Researcher: The target is Group-specific protein from Bacillus, possibly one domain of it: MTTPQELRALADDKKKMEGDIFASSMIKEIEIEMIEKANAGNYELKIQANSGLNRDNWLTEPHLYNALISKLKNSGFEISHSDDMRDGTYMIIKW

The starting design is a 63-residue minibinder: MKIVKADKEFVEKLVKYEGVENAIEAVKEVAKEEGIKNFDDPSDDRAYFYYKVLKELKRLKAQ

In silico complex, binder last:
């Protein structure tokens, strides 16, 4: 008999696989933009809801943006993220 | 085994995020990092998920 814990583990694994694929793909574009900012003498990259990097609004998809945040934090970046209607939806990557 | 609607919806989002060719490469990279050698083995749920995603991506690329 399948248990609730087993069903949750299956769903979690599915979300993890989706997030890993997304993060692997998206981080390459983000890295290009970060290098551009660094070459211009800046210490951060801001990704806004209406920017080209937020195509189809992944900034509001927790399993996607958390996978990306984890990859960036593991590389040593400081990350902040907002989904606040007053301040808007954005991610800031600092170095 | 057929790709389910939820997986098809994820693939469509992924194509919108990164384009079909970049999405294909991302799946291949993740699978390689996990050491997956046999994509279409239905007893290996992770490998088979990546296979279904790759198959759908290749179908969309061919359109």
């Amino acid at each position: 008999m399948t248990t609730p814990q087993e069903l949750r583990a299956l769903a979690d694994d599915k979300k993890k696989m989706e997030g890993d694929i997304f993060a692997s793909s998206m981080i390459k574009e983000i890295e290009i933009e970060m290098i551009e900012k660094a070459n211009a003498g800046n210490y951060e990259l801001k990704i806004q809801a209406n920017s080209g990097l937020n195509r189809d609004n992944w900034l509001t998809e927790p399993h996607l943006y958390n996978a990306l945040i984890s990859k960036l934090k593991n590389s040593g970046f400081e990350i902040s993220h907002s989904d606040d209607m007053r301040d808007g939806t954005y991610m800031i990557i600092k170095w | 085994m057929k790709i389910v609607k939820a997986d098809k919806e994820f693939v469509e989002k992924l194509v919108k995020y990164e384009g079909v060719e970049n999405a294909i490469e991302a799946v291949k990279e993740v699978a390689k990092e996990e050491g997956i050698k046999n994509f279409d083995d239905p007893s290996d749920d992770r490998a088979y998920f990546y296979y279904k995603v790759l198959k759908e991506l290749k179908r969309l690329k061919a359109q």

What does the site look like?

Modeller: It is mostly helical. The target offers nonpolar L10, M17, I21 and F22 among charged D13, K14, K16, E18, D20 and K28, along with S24, S25 and a loop carrying R55 and D56. All structures and binding outcomes here are computed predictions, not experimental measurements. Each mutant is compared with the template, meaning the best design so far.

Researcher: What do F10H in the binder's helix 1 and E34G in helix 2 do together?

Modeller: The mutant is predicted to bind worse, so the start remains the template. Neither design can be placed reliably on the target, so contacts cannot explain the difference.

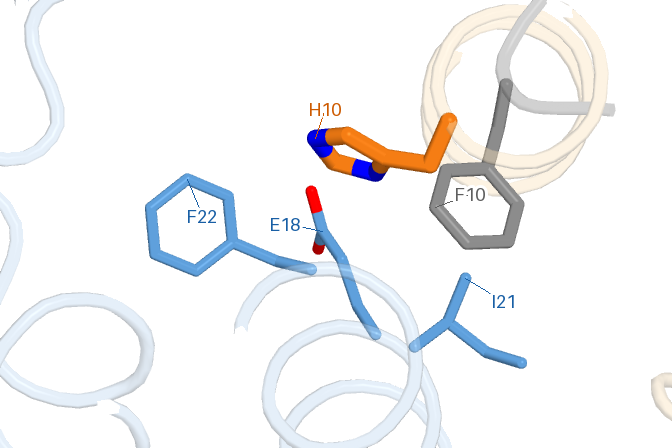
F10H near target E18, I21 and F22, with the old binder laid onto the new pose, the old side chain gray, the new one orange and target residues blue. Throughout, dashed lines are the polar contacts of just the one model drawn; some don't hold up in repeat predictions, and the text doesn't count them.

Researcher: And L14Y, in helix 1?

Modeller: It is predicted to weaken binding, and leucine stays. The binder's placement is uncertain with either side chain, leaving the cause open.

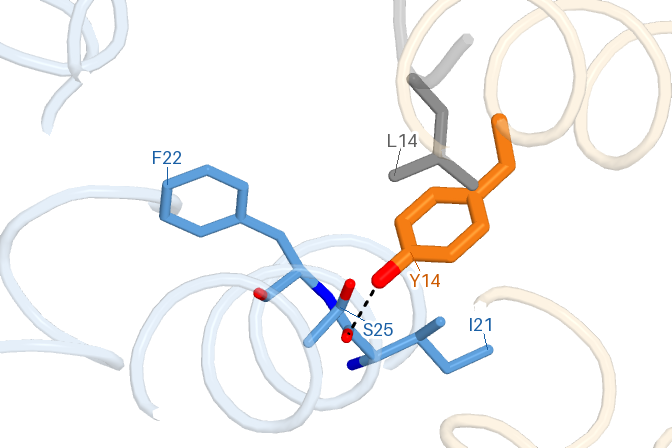
L14Y beside target I21, F22 and S25.

Researcher: What about Y17R, on the same helix?

Modeller: This mutant is predicted to bind better and becomes the template. A defined pose emerges, in which R17 forms a salt bridge with target E18 and rests against target F22, D56 and L64. Arginine's long stem and positive tip plausibly suit this mixed nonpolar and acidic patch.

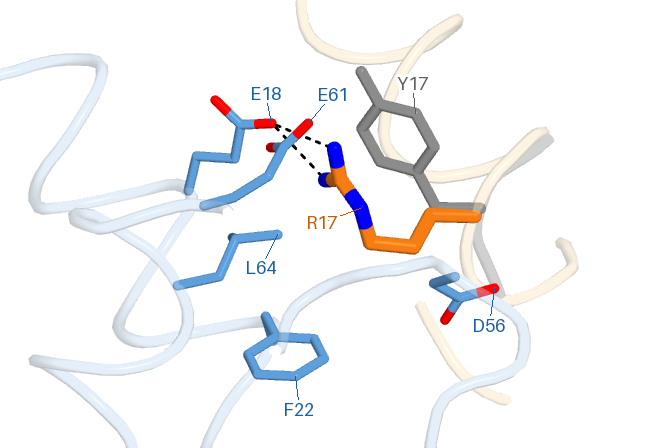
Y17R among target E18, F22, D56 and L64, with the old binder laid onto the new pose.

Researcher: How does F10N fare?

Modeller: It is predicted to bind far more weakly and is dropped. The binder's F10 lies against target K14, M17, E18 and I21, whereas asparagine leaves no dependable pose. A small polar amide probably cannot replace the ring's broad packing surface.

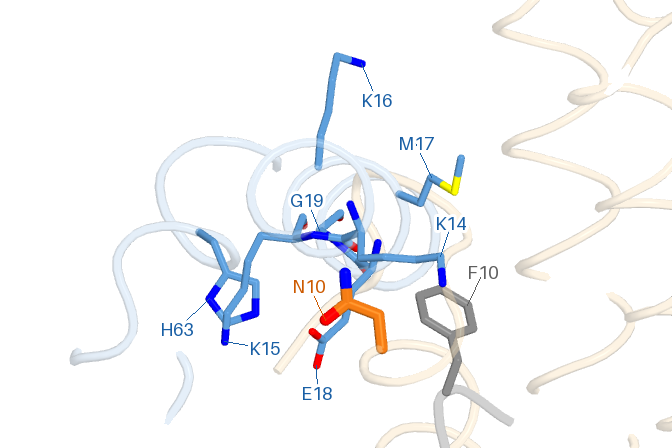
F10N near target K14, M17 and E18, with the mutant laid onto the earlier pose.

Researcher: Suppose A26L in helix 2 comes with F49A in helix 3.

Modeller: The modelled interface improves greatly, and both replacements enter the template. Binder residue 26 moves from target I21 and S25 to S24 and S25, while residue 49 keeps target M17 but leaves K14. The pose shifts: binder R17 trades its bridge to target E18 for a hydrogen bond to target S25, binder E18 pairs with target K28, and binder K13 reaches target D56. Redistributing bulk may seat the helices better, but neither replacement can be credited alone.

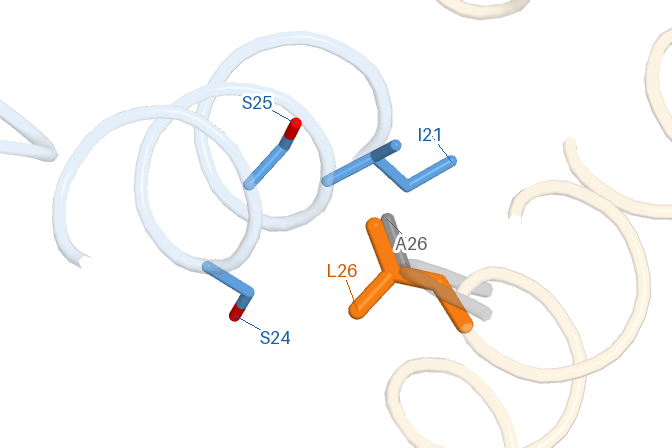
A26L with target I21, S24 and S25.

Researcher: What happens with L26S?

Modeller: Predicted binding is much worse, so L26 stays. Serine keeps touching target S25 and hydrogen-bonds to target K28, but loses the packing on S24. Binder K13 also leaves target D56. Nonpolar bulk seems worth more here than an added hydrogen bond.

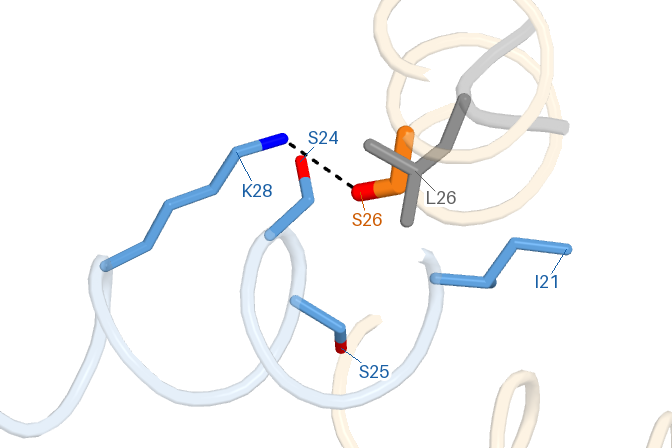
L26S with target I21, S24, S25 and K28.

Researcher: And reversing a charge in helix 3, with K55E?

Modeller: Predicted binding is about the same, and the template stands. Neither side chain makes a lasting contact with the target.

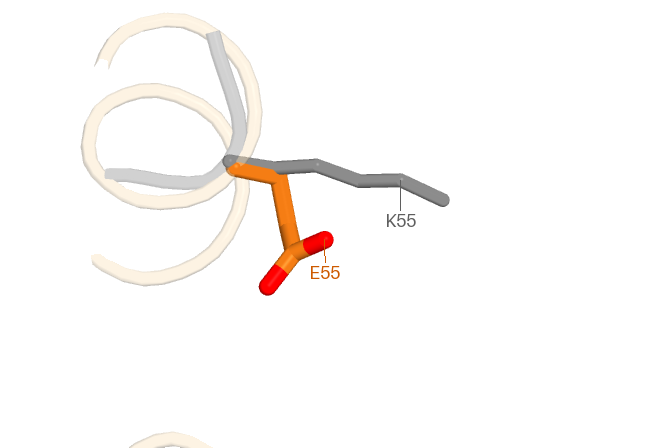
K55E, with no target residue near enough to draw.

Researcher: What does E18L do in the binder's helix 1?

Modeller: It is predicted to weaken binding sharply and is not kept. Glutamate hydrogen-bonds to target S25 and forms a salt bridge with target K28, while leucine only grazes S25. Binder R17 also loses target F22. This spot appears to need a polar, preferably acidic, partner.

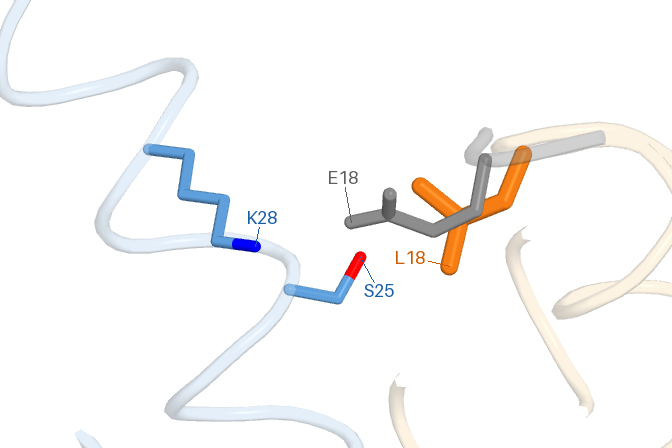
Binder E18L beside target S25 and K28.

Researcher: How about L14M with E18G?

Modeller: The modelled interface deteriorates badly, so neither is retained. Methionine sits against target I21 as leucine does, but glycine gives up target S25 and K28, and binder R17 loses its contacts with target F22 and S25. Given E18L, the missing glutamate is the likelier cause, though L14M may contribute.

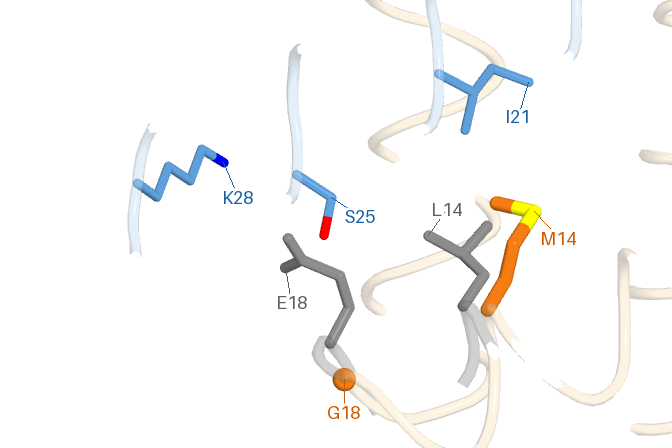
L14M and E18G with target I21, S25 and K28.

Researcher: And F10L with K13E, both in helix 1?

Modeller: That pair is predicted to bind far worse and is set aside. Leucine preserves the contacts with target E18 and I21, but residue 13 now brings a negative charge close to target D56. Repulsion is a reasonable suspect, although its effect cannot be separated from losing the ring.

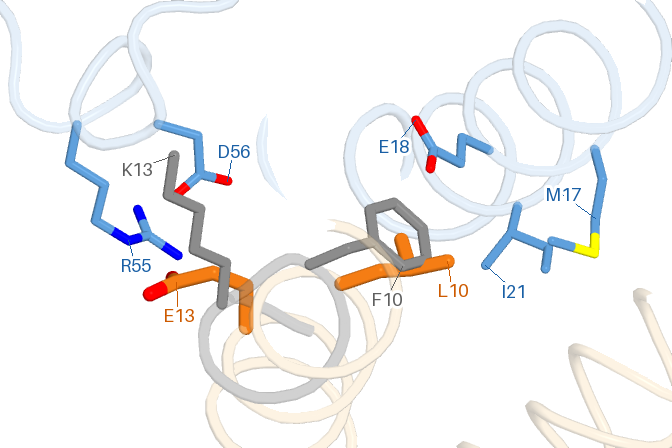
F10L and K13E with target M17, E18, I21, R55 and D56.

Researcher: What if K13Y accompanies E18Q?

Modeller: The mutant is predicted to bind much more weakly, leaving the template unchanged. Tyrosine retains packing on target D56 and adds a hydrogen bond. Glutamine still hydrogen-bonds to target S25 but cannot form the salt bridge with K28. This fits a need for negative charge at binder position 18, without clearing the tyrosine.

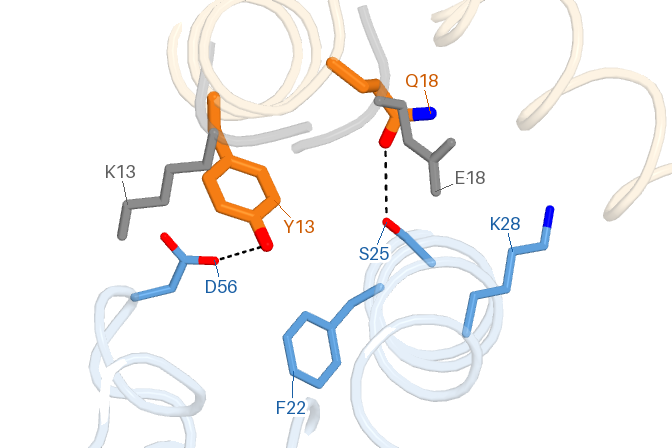
E18Q and K13Y with target F22, S25, K28 and D56.

Researcher: What about A62K, near the end of helix 3?

Modeller: The modelled interface is essentially unchanged, and alanine stays. Neither residue engages the target consistently.

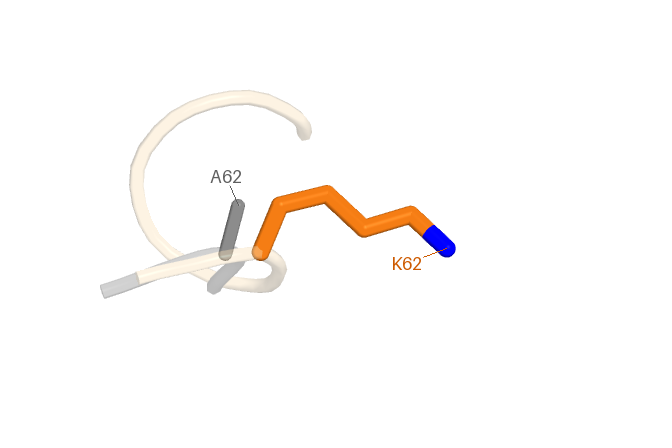
A62K, with no target residue within drawing range.

Researcher: How does V30Y in helix 2 turn out?

Modeller: It is predicted to weaken binding greatly and is discarded. Valine nestles against target D20 and I21, but with tyrosine the pose becomes uncertain. The larger ring may simply not fit.

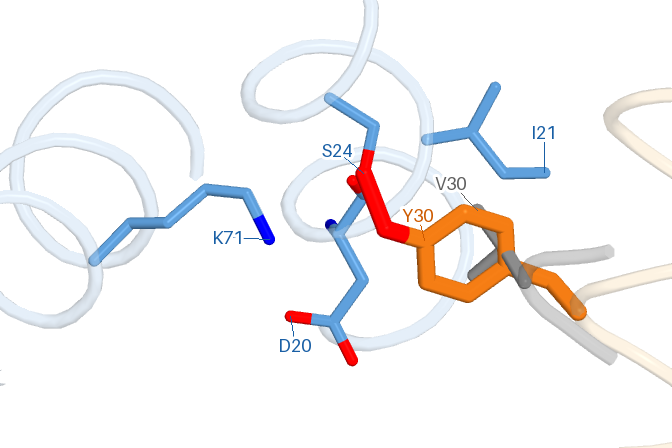
V30Y near target D20, I21, S24 and K71.

Researcher: And D7Y in helix 1 together with L26E?

Modeller: The modelled interface deteriorates severely, so both are dropped. Tyrosine lies against target K14 and M17 but forfeits aspartate's salt bridge to K14. The new E26 hydrogen-bonds to target S24 and the S25 backbone and pairs with target K28, while binder E18 loses that same lysine. The glutamates may compete for it, though either replacement could be responsible.

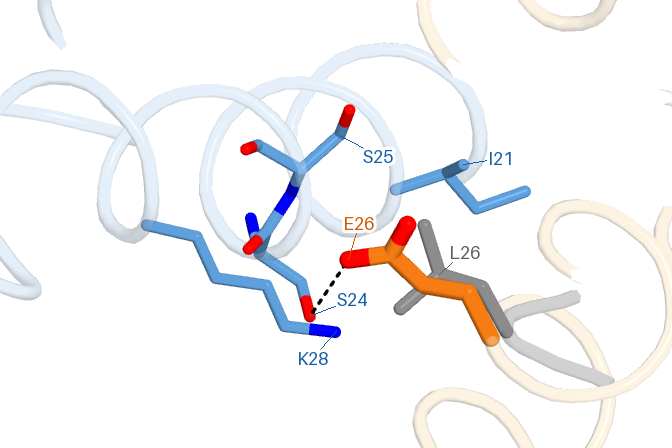
L26E with target I21, S24, S25 and K28.

Researcher: What do L14I and, in helix 3, V53L do?

Modeller: Predicted binding hardly changes, and neither is adopted. Binder residue 14 still touches target I21, and residue 53 still touches target M17. Some neighbouring contacts rearrange, but these similar aliphatic side chains appear tolerated together.

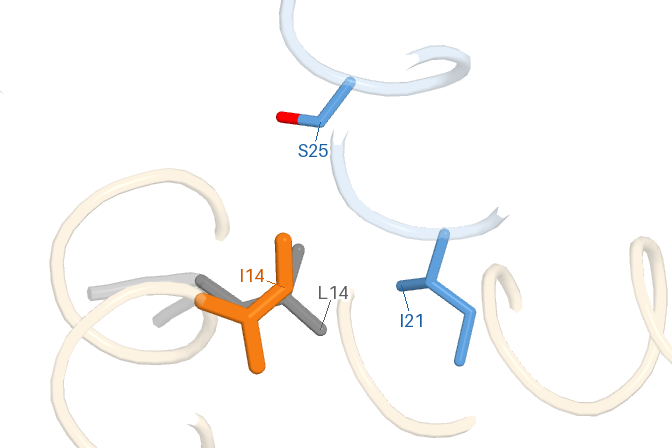
L14I beside target I21 and S25.

Researcher: What about D45S, in helix 3?

Modeller: It is predicted to strengthen binding and joins the template. Serine keeps the contact with target L10 and adds a hydrogen bond to target D13. A neutral hydroxyl probably suits that acidic neighbour better than another carboxylate does.

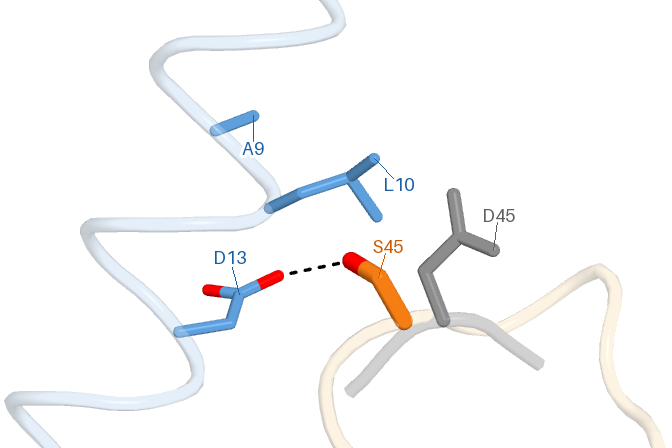
D45S with target A9, L10 and D13.

Researcher: How does L14Y behave on this template?

Modeller: It is predicted to bind worse, so L14 remains. Tyrosine keeps target I21 and extends to S25, while binder R17 loses its hydrogen bond to that serine and its packing on target F22. The ring may crowd its neighbours in a way isoleucine does not.

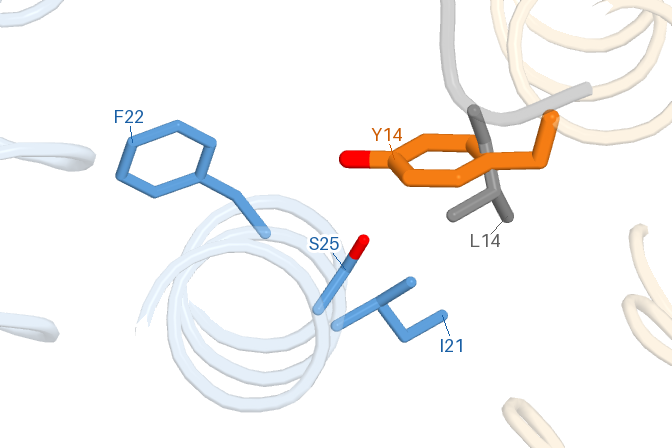
L14Y with target I21, F22 and S25.

Researcher: And A6S, in helix 1?

Modeller: The mutant is predicted to bind more tightly and becomes the template. Alanine has no persistent target contact, whereas serine hydrogen-bonds to target K14. That bond seems to outweigh the like charges now close together, binder R17 with target R55 and binder K52 with target K14.

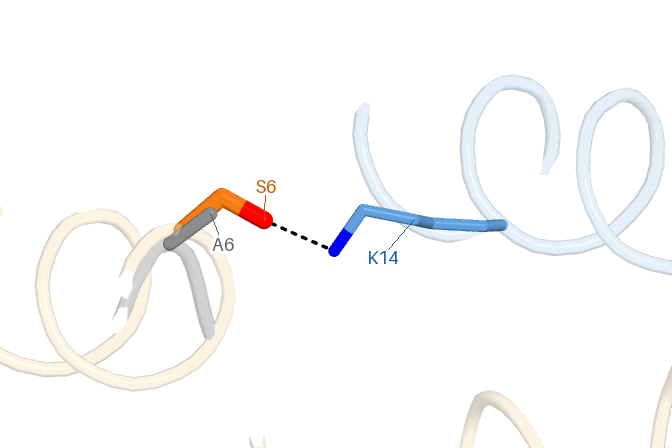
A6S beside target K14.

Researcher: Which design is best overall?

Modeller: The one carrying A6S, Y17R, A26L, D45S and F49A. It has a confidently modelled interface and is predicted to bind far better than the start: MKIVKSDKEFVEKLVKREGVENAIELVKEVAKEEGIKNFDDPSDSRAYAYYKVLKELKRLKAQ

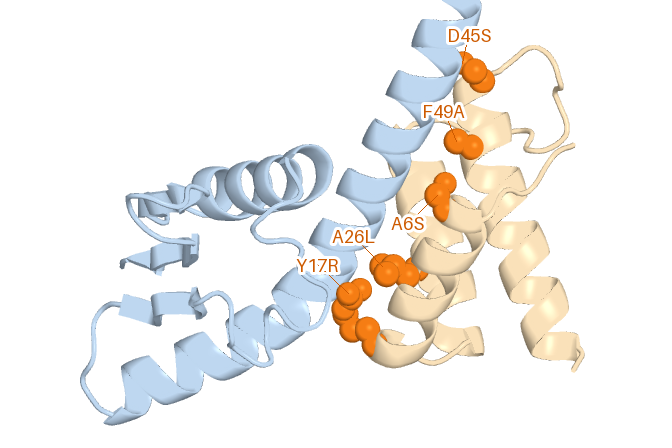
The whole final complex, with the target pale blue, the binder pale orange and side chains that differ from the start as orange spheres.

Researcher: What does this target want from a binder?

Modeller: The predictions favor a nonpolar centre with carefully sized side chains. Binder F10, L14, V27, V30 and Y50 gather around target I21, while binder A49, Y50 and V53 cover target M17. That suggests a large hydrophobic residue at binder position 10, aliphatic ones at 14 and 30, and leucine at 26, against target S25, combined with a small residue at 49.

Around this centre, they favor matched polar partners. Binder R17 reaches target F22, S25 and D56, and binder E18 holds target S25 and K28. Small hydroxyls at binder positions 6 and 45 meet target K14 and D13, respectively. Binder D7 and K13 also look worth keeping, though that evidence comes from paired replacements.

They disfavor tyrosine at binder positions 14 and 30, small polar residues at 10 and 26, losing the acid at 18 and probably placing an acid beside target D56. The replacements at 55 and 62, away from the interface, make little predicted difference.